# Reading a nanobody interface on a PAS domain

An arginine stands out at this site, on a strand between a histidine-bearing loop and a patch of hydrophobic side chains. It belongs to the target, a PAS domain S-box protein from Propionibacteriaceae.

Target sequence: MACPGHRGTWPGPGHRRDHTTARHRATRGPLMSESTETMTELAAAALDQAGDGIIVIDPAGIIQLWNEQATALFGFTAEQAIGQNVEIIIPERLREAHEHGFDAAMATGHLASDGKPRRTRGVTADGGKVYVTMTFAVINGADGAAVGAVAVAREYVKE

Starting nanobody: QVQLVESGGGSVQAGGSLRLSCAASGSISSIDAMGWYRQAPGKQRELVAAIFSSGRTKYADFVKGRFTISRDNAKNTVYLQMNSLKPEDTAVYYCKAEKLKDDVPFGVDAYWGQGTQVTVSS

Co-folded model of the target and the binder:
Amino acid sequence: MACPGHRGTWPGPGHRRDHTTARHRATRGPLMSESTETMTELAAAALDQAGDGIIVIDPAGIIQLWNEQATALFGFTAEQAIGQNVEIIIPERLREAHEHGFDAAMATGHLASDGKPRRTRGVTADGGKVYVTMTFAVINGADGAAVGAVAVAREYVKE
Amino acid sequence: QVQLVESGGGSVQAGGSLRLSCAASGSISSIDAMGWYRQAPGKQRELVAAIFSSGRTKYADFVKGRFTISRDNAKNTVYLQMNSLKPEDTAVYYCKAEKLKDDVPFGVDAYWGQGTQVTVSS
């Protein structure tokens, strides 16, 4: 009597045996459309491959996304930056002002700069100083509550 | 130091209109955003509308097209035109002005007015 073997890319629940990590088959039938998964993959690739630095932080200020250009600007690898407070790129003397303004933006769901490009002073991984041109936006969830913020950065060019 | 003077509050019947004004004075050379917040008894203060130095505006979802924020840059005054008022709009309305701090990612100085009462009767 043949039992239908069922091993996808994710490990299925195997009784016979042997070997595996538990693989995550698409349960409930992966009824999510291919276009939805493709758009999710394209969005992630676009963020990582963008020509500017992109940093996403949660309401506690913890870095959730750090693309390759952010590494070029600030010197931290994604492994070093993700999970850290964004203060690692903020000069110590400016951190208190940043925290007060950031907390207010998270509480209100909006931000006075409104995407206006601004010269911003940063600190690099080796302790050096960098100036970048940045824009900032609050990320709002479906109910309008802030769920984080995004910064887009490029090298500051005087003129 | 920025000072804000609000006016235009009062009582109206449901369906009526009010226009709030907020004039900014003092050290106003770099106000980056102005807006209106409201607080009903027992509730947290919430954004109603904001206007930015670019002219762009932002509204809370509950406004649903009933309110319009506008600005007179020459007078450093913002207005909130409130139409189709409902009893749920009853609250103290506060004006806020924000100035960005140089070189700080999210740094702002915020200034608040003392508030003006809006009461909407059934």

All structures and binding effects described here were computed, and none was measured. Numbering is sequential along each chain and follows no antibody scheme.

That arginine is the target's R118. In the starting model, the binder's CDR3 ran past it and set V104, P105 and F106 against the target's helical face and neighboring strands, while CDR1 and CDR2 met the target's H110–K116 loop. Each mutant was compared with the baseline, the best design up to that point. Substitutions always refer to the binder.

## 1. D32K/R56Y/P105K

The predicted outcome of D32K/R56Y/P105K was a large loss of binding. No reliable pose emerged, so only the old contacts offer clues. The binder's D32 and R56 had formed salt bridges with the target's K116 and D114, and its P105 had rested on the target's I90, H98, T120 and F136. Removing both charge pairs while putting lysine in a largely nonpolar spot was plausibly costly.

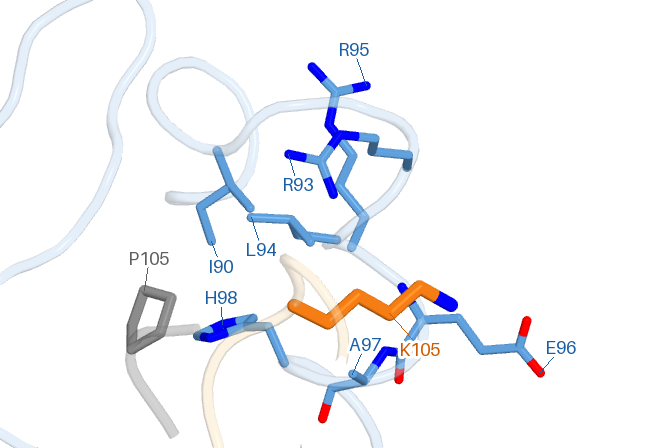
P105K, laid onto the earlier pose near the target's I90, L94 and H98, with the old side chain gray, the new one orange and target residues blue. Here and below, any dashes link polar atoms that lie close in one sampled model; the text goes by what most predictions agree on, which may be fewer bonds.

## 2. A33V/K99F/L100A

The binder was altered by A33V/K99F/L100A, and its predicted grip tightened greatly. In CDR3, A100 kept leucine's packing on the target's A112 and S113 but not on R118. V33 in CDR1 still met the target's A112, which F99 only grazed. The binder's D32 traded its salt bridge for packing on A112, and its S53 gained a hydrogen bond to the target's K116. Less bulk at position 100 may have let the loops settle, although no substitution was tested alone. This became the baseline.

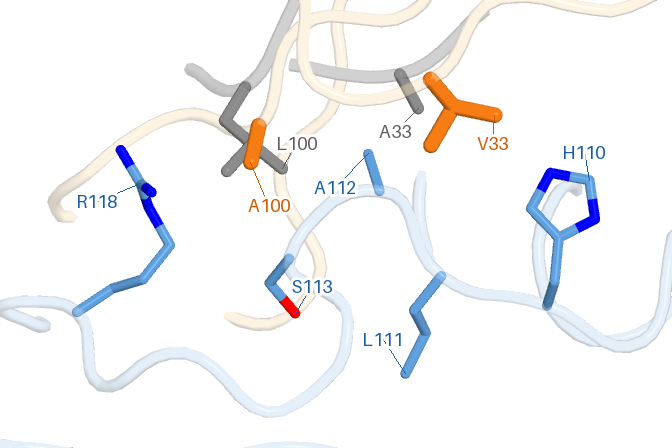
L100A and A33V beside the target's A112, S113 and R118.

## 3. I28T/M34V/A100L

With I28T/M34V/A100L, the binder likely ranked far below the baseline. Positions 28 and 34 made no lasting target contact before or after. The restored leucine packed on the target's R118 again, the binder's D32 returned to its salt bridge, and the S53 hydrogen bond disappeared. This partial return to the starting arrangement suggests that a small residue suits position 100.

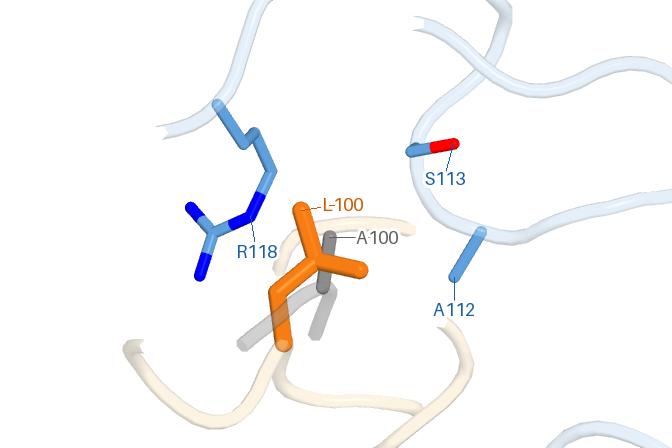
A100L next to the target's A112, S113 and R118.

## 4. F52W/E98G

The predicted affinity conferred by F52W/E98G trailed the baseline's by a wide margin, and the pose was uncertain. The binder's F52, in CDR2, had lain against the target's H110 and D114, while its E98, in CDR3, had hydrogen-bonded to H110. Tryptophan may have crowded that loop, and glycine left no side chain to make the bond.

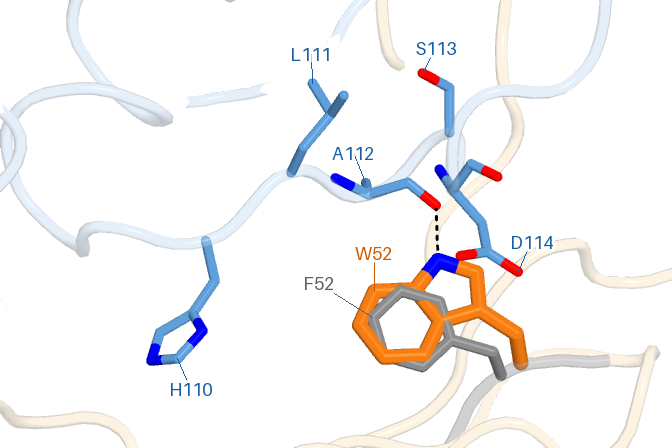
F52W along the target's loop from H110 to D114.

## 5. E98I/A100W

E98I/A100W resulted in a large predicted loss of binding. The binder's I98 packed on the target's T108 in place of the hydrogen bond to H110. W100 reached beyond the target's A112 and S113 to D114, R118 and F136, but the binder's D103 stopped packing on the target's R121. The large ring may have gained its contacts by displacing its neighbors.

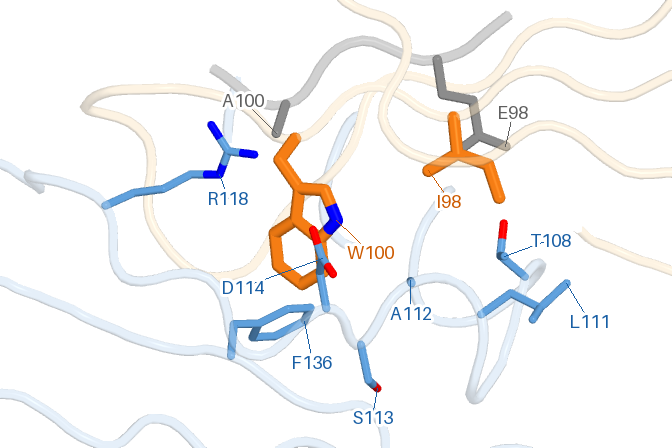
A100W and E98I among the target's T108, A112, R118 and F136.

## 6. M34V/K58T

M34V/K58T altered the binder and tightened its modelled grip. In CDR2, K58 had hydrogen-bonded to the target backbone at T108 and G109, whereas T58 made no stable contact, and position 34 stayed off the target. The binder's framework residue L47 regained packing on the target's H110. These contacts do not fully explain the gain, though they suggest the lysine's bonds were dispensable. Both substitutions were carried into the new baseline.

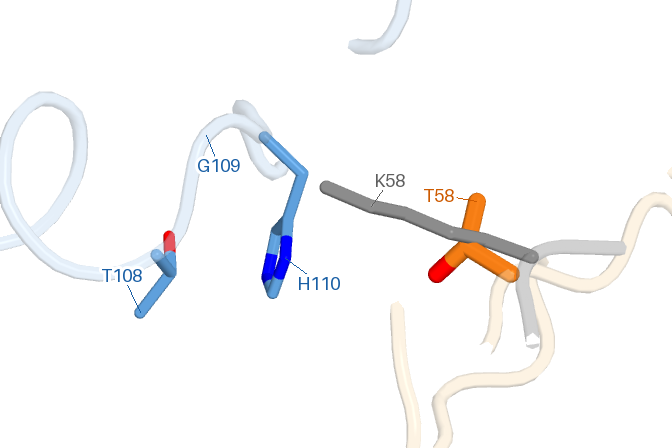
K58T near the target's T108, G109 and H110.

## 7. D103Y/P105F

Carrying D103Y/P105F, the binder was predicted to rank well below the baseline. Its D103 had engaged the target's R119 and R121 through salt bridges and backbone hydrogen bonds, and tyrosine kept only a backbone bond and packing at R119. F105 extended to the target's I89 and M134 but lacked proline's backbone bond to H98. The extra nonpolar contact apparently could not make up for the lost polar ones.

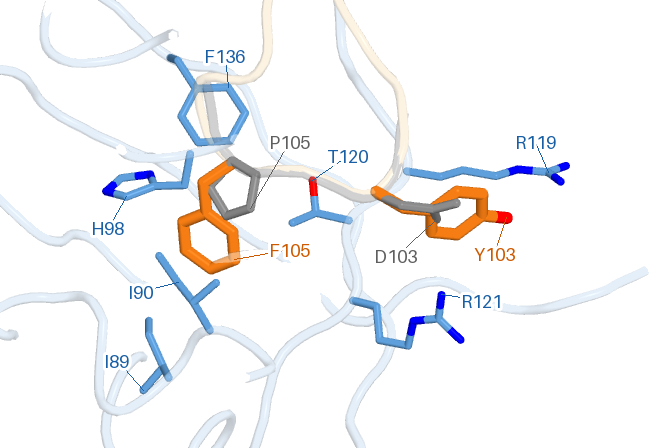
P105F and D103Y with the target's I90, R119, R121 and F136.

## 8. A100E/D103Y

The computed affinity of A100E/D103Y fell far short of the baseline's, with no dependable pose. In the baseline, the binder's A100 sat against the target's A112, S113 and R118, making a backbone hydrogen bond to R118. Glutamate might seem a good partner for that arginine, but it may not have fitted, and D103Y again removed a paired charge.

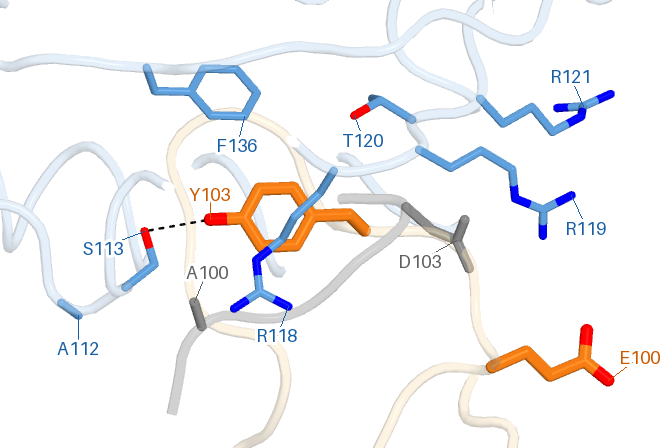
D103Y and A100E near the target's S113, R118, R119 and R121.

## 9. K101R/D103Y

The predicted outcome of K101R/D103Y was much weaker binding, and the complex could not be placed reliably. The binder's K101 had only brushed the target's R118, and arginine preserved its charge. Losing the aspartate that faced the target's R119 and R121 is the likelier cause, though it was not isolated.

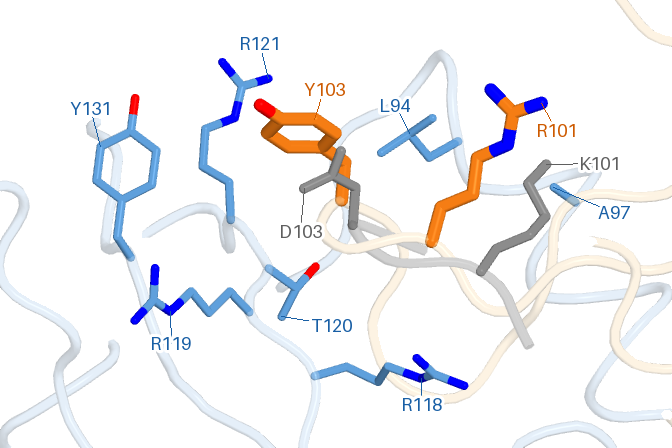
D103Y and K101R by the target's R118, R119 and R121.

## 10. S54D/F99S

The binder received S54D/F99S, and its predicted grip loosened sharply. Its S54 and F99 had only skimmed the target's D114 and A112, and neither replacement held a contact. The binder's F52 left the target's D114 and gained T108 and L111, while S53 lost its bond to K116. Repulsion between the new aspartate and D114, or loss of CDR3 support from phenylalanine, could explain the shift.

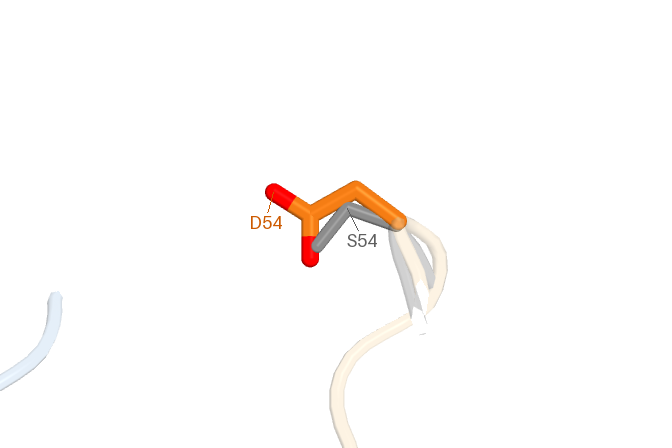
S54D, with the old binder laid onto the new pose and no target residue near enough to draw.

## 11. F52Y/F99T/D103E

With F52Y/F99T/D103E, the binder likely ranked far beneath the baseline, and its pose was unresolved. Glutamate kept the charge facing the target's R119 and R121 but lengthened the side chain, which may have spoiled the geometry. The added hydroxyl at position 52 and the lost ring at 99 were equally possible causes.

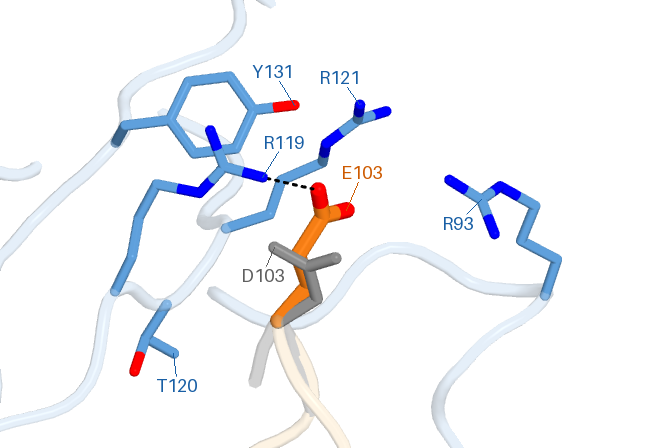
D103E beside the target's R119, T120 and R121.

## 12. F52A/D102Y

The affinity predicted for F52A/D102Y lagged far behind the baseline's. The binder's A52 still touched the target's H110 but no longer D114, and Y102 replaced a salt bridge to the target's R118 with packing alone. The binder's S53 and R56 also lost their polar links to the target's K116 and D114. New contacts at the target's T108 seemingly did not compensate.

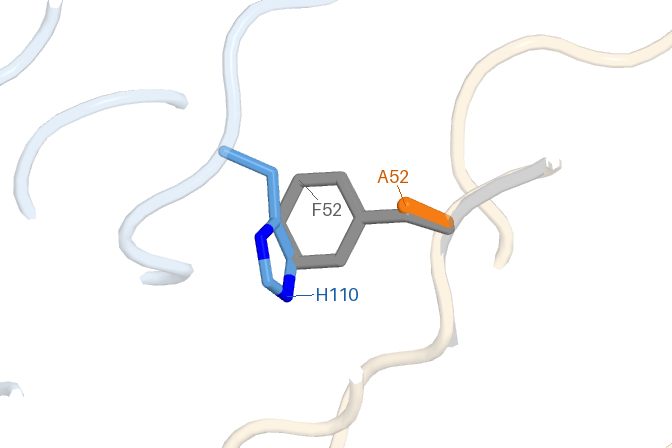
F52A at the target's H110, with the old binder laid onto the new pose.

## 13. A100I/D103Y/V104F

A100I/D103Y/V104F brought a steep predicted loss of binding and no trustworthy pose. The binder's V104 had nestled against the target's helical L94, A97 and H98, where phenylalanine may have been too large. The mutant also enlarged position 100 and neutralized position 103, so the cause cannot be assigned.

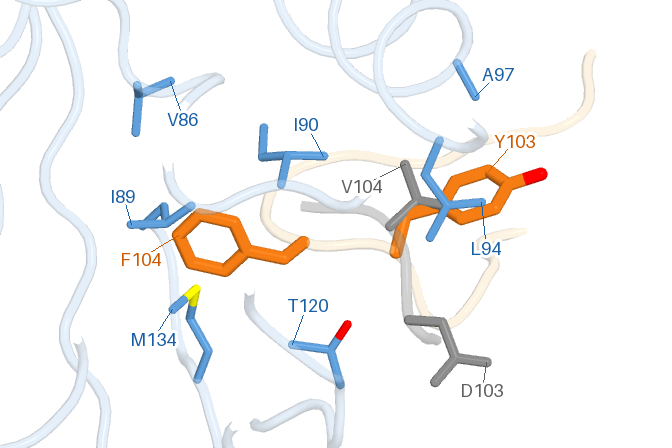
V104F and D103Y near the target's I90, L94, A97 and T120.

## 14. F52Y/V108L

F52Y/V108L changed the binder and greatly loosened its computed grip. Y52 kept contact with the target's D114 but lost H110. In CDR3, L108 merely grazed the target around H100, G101 and A112, much as valine had. The binder's D103 lost its salt bridge to the target's R121, and its F106 lost the target's I57, suggesting that modest additions had disturbed the seating of CDR3.

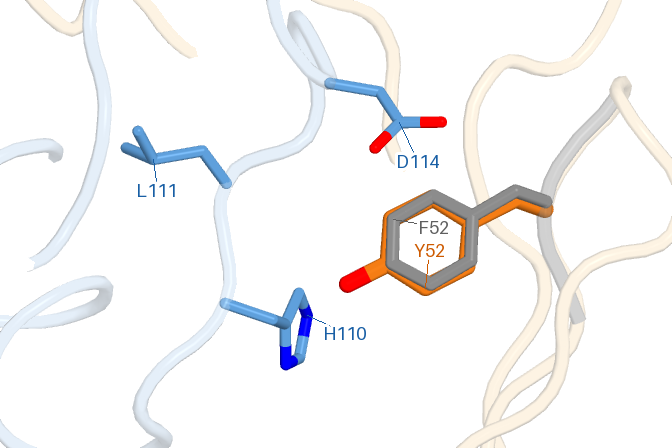
F52Y beside the target's H110, L111 and D114.

## 15. D103H/P105I

With D103H/P105I, the binder was expected to rank far under the baseline, and no convincing pose was found. Histidine could not supply a negative charge for the target's R119 and R121. Isoleucine kept position 105 hydrophobic but gave up the proline ring, which may have shaped the turn against the target's I90, T120 and F136.

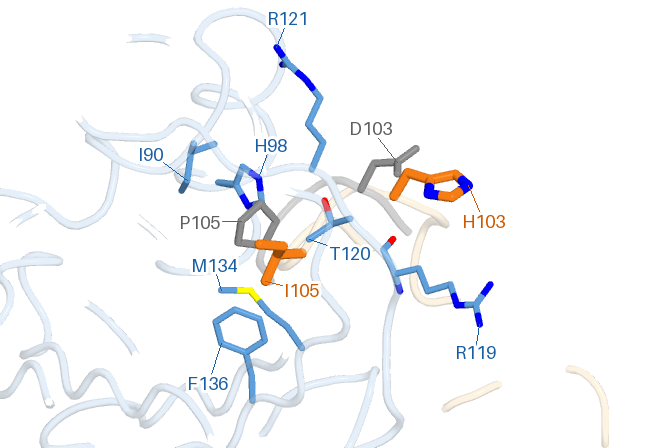
D103H and P105I among the target's I90, R119, R121 and F136.

## 16. F52Y/S53T

The modelled affinity of F52Y/S53T was far below the baseline's. The binder's Y52 again lost the target's H110, and its F106 again lost the target's I57, a repetition that points toward the tyrosine. T53 retained a hydroxyl but not serine's hydrogen bond to the target's K116, perhaps because its methyl group hindered the approach.

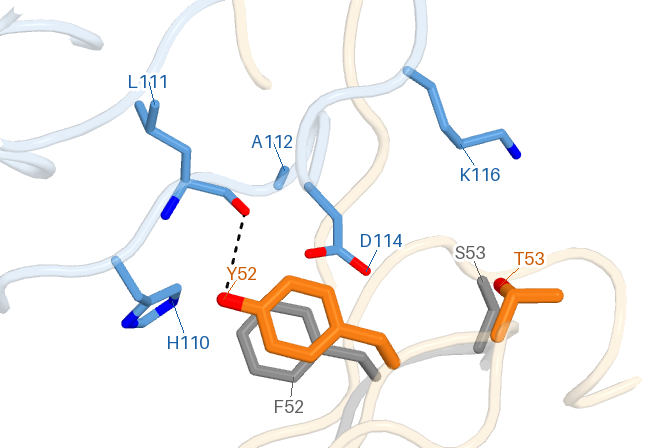
F52Y and S53T along the target's H110, D114 and K116.

## 17. V104L/V108I

The predicted outcome of V104L/V108I was a large drop in binding, without a reliable pose. Each substitution added just one carbon. The binder's V108 had been only lightly engaged, while its V104 packed directly on the target's L94, A97 and H98, so crowding at position 104 is a reasonable but unproven explanation.

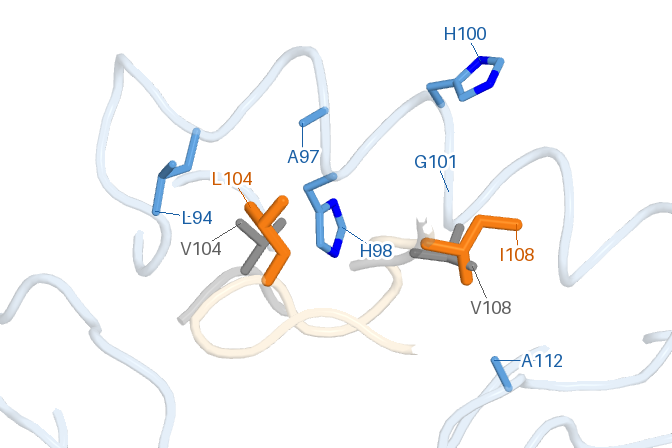
V104L and V108I facing the target's L94, A97, H98 and H100.

## 18. F52M/K101A/F106L

The binder was altered by F52M/K101A/F106L, and its predicted grip slackened greatly, leaving the pose in doubt. Its F106 had filled a pocket lined by the target's I57, H98, G101, F102, L111, F136 and A149, which leucine probably filled less well. The mutant also gave up the ring at position 52 and the lightly engaged lysine at 101.

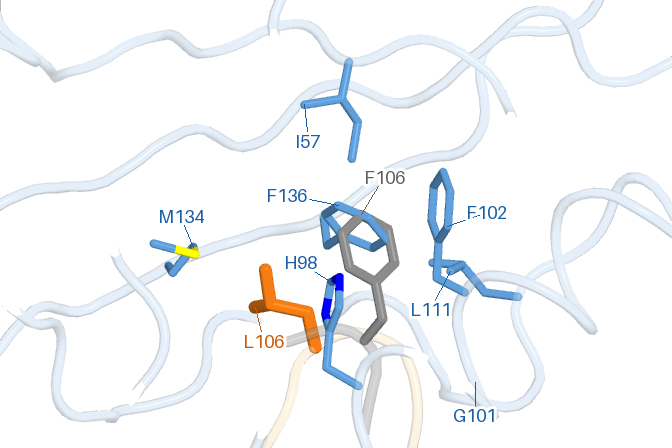
F106L among the target's I57, F102, L111 and F136.

## What this target wants

The best design was mutant 6, carrying A33V/M34V/K58T/K99F/L100A. It was predicted to bind far better than the start, with moderate confidence in its interface.

Final sequence: QVQLVESGGGSVQAGGSLRLSCAASGSISSIDVVGWYRQAPGKQRELVAAIFSSGRTTYADFVKGRFTISRDNAKNTVYLQMNSLKPEDTAVYYCKAEFAKDDVPFGVDAYWGQGTQVTVSS

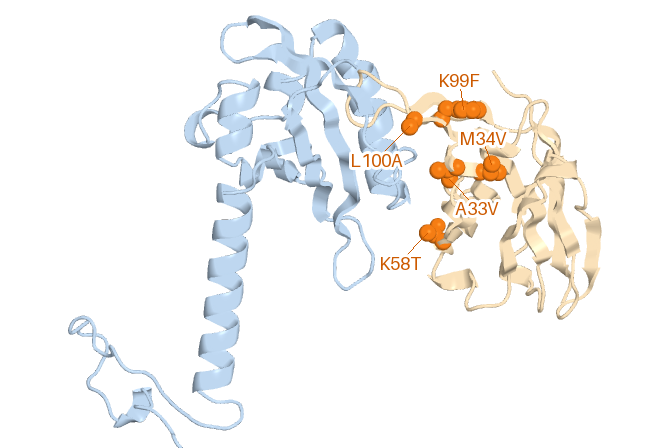
The final complex, with the target pale blue, the binder pale orange and side chains that differ from the start as orange spheres.

Since substitutions always came in groups, preferences at single positions remain inferences. The predictions favor a closely fitted CDR3, with the binder's V104 against the target helix, P105 at the turn and F106 in the hydrophobic pocket. They also favor aspartates at binder positions 102 and 103 to pair with the target's R118, R119 and R121, and a small alanine at 100.

Along the target's H110–K116 loop, the favored binder offers phenylalanine at 52, hydrogen bonds from S53 and E98, a salt bridge from R56, and nonpolar packing from V33 and L47. It does not need lysine at 58. The predictions discourage enlarging binder positions 100, 104 and 105, replacing F52 or F106, and trading the paired aspartates for aromatic rings, even where a larger side chain touches more of the target.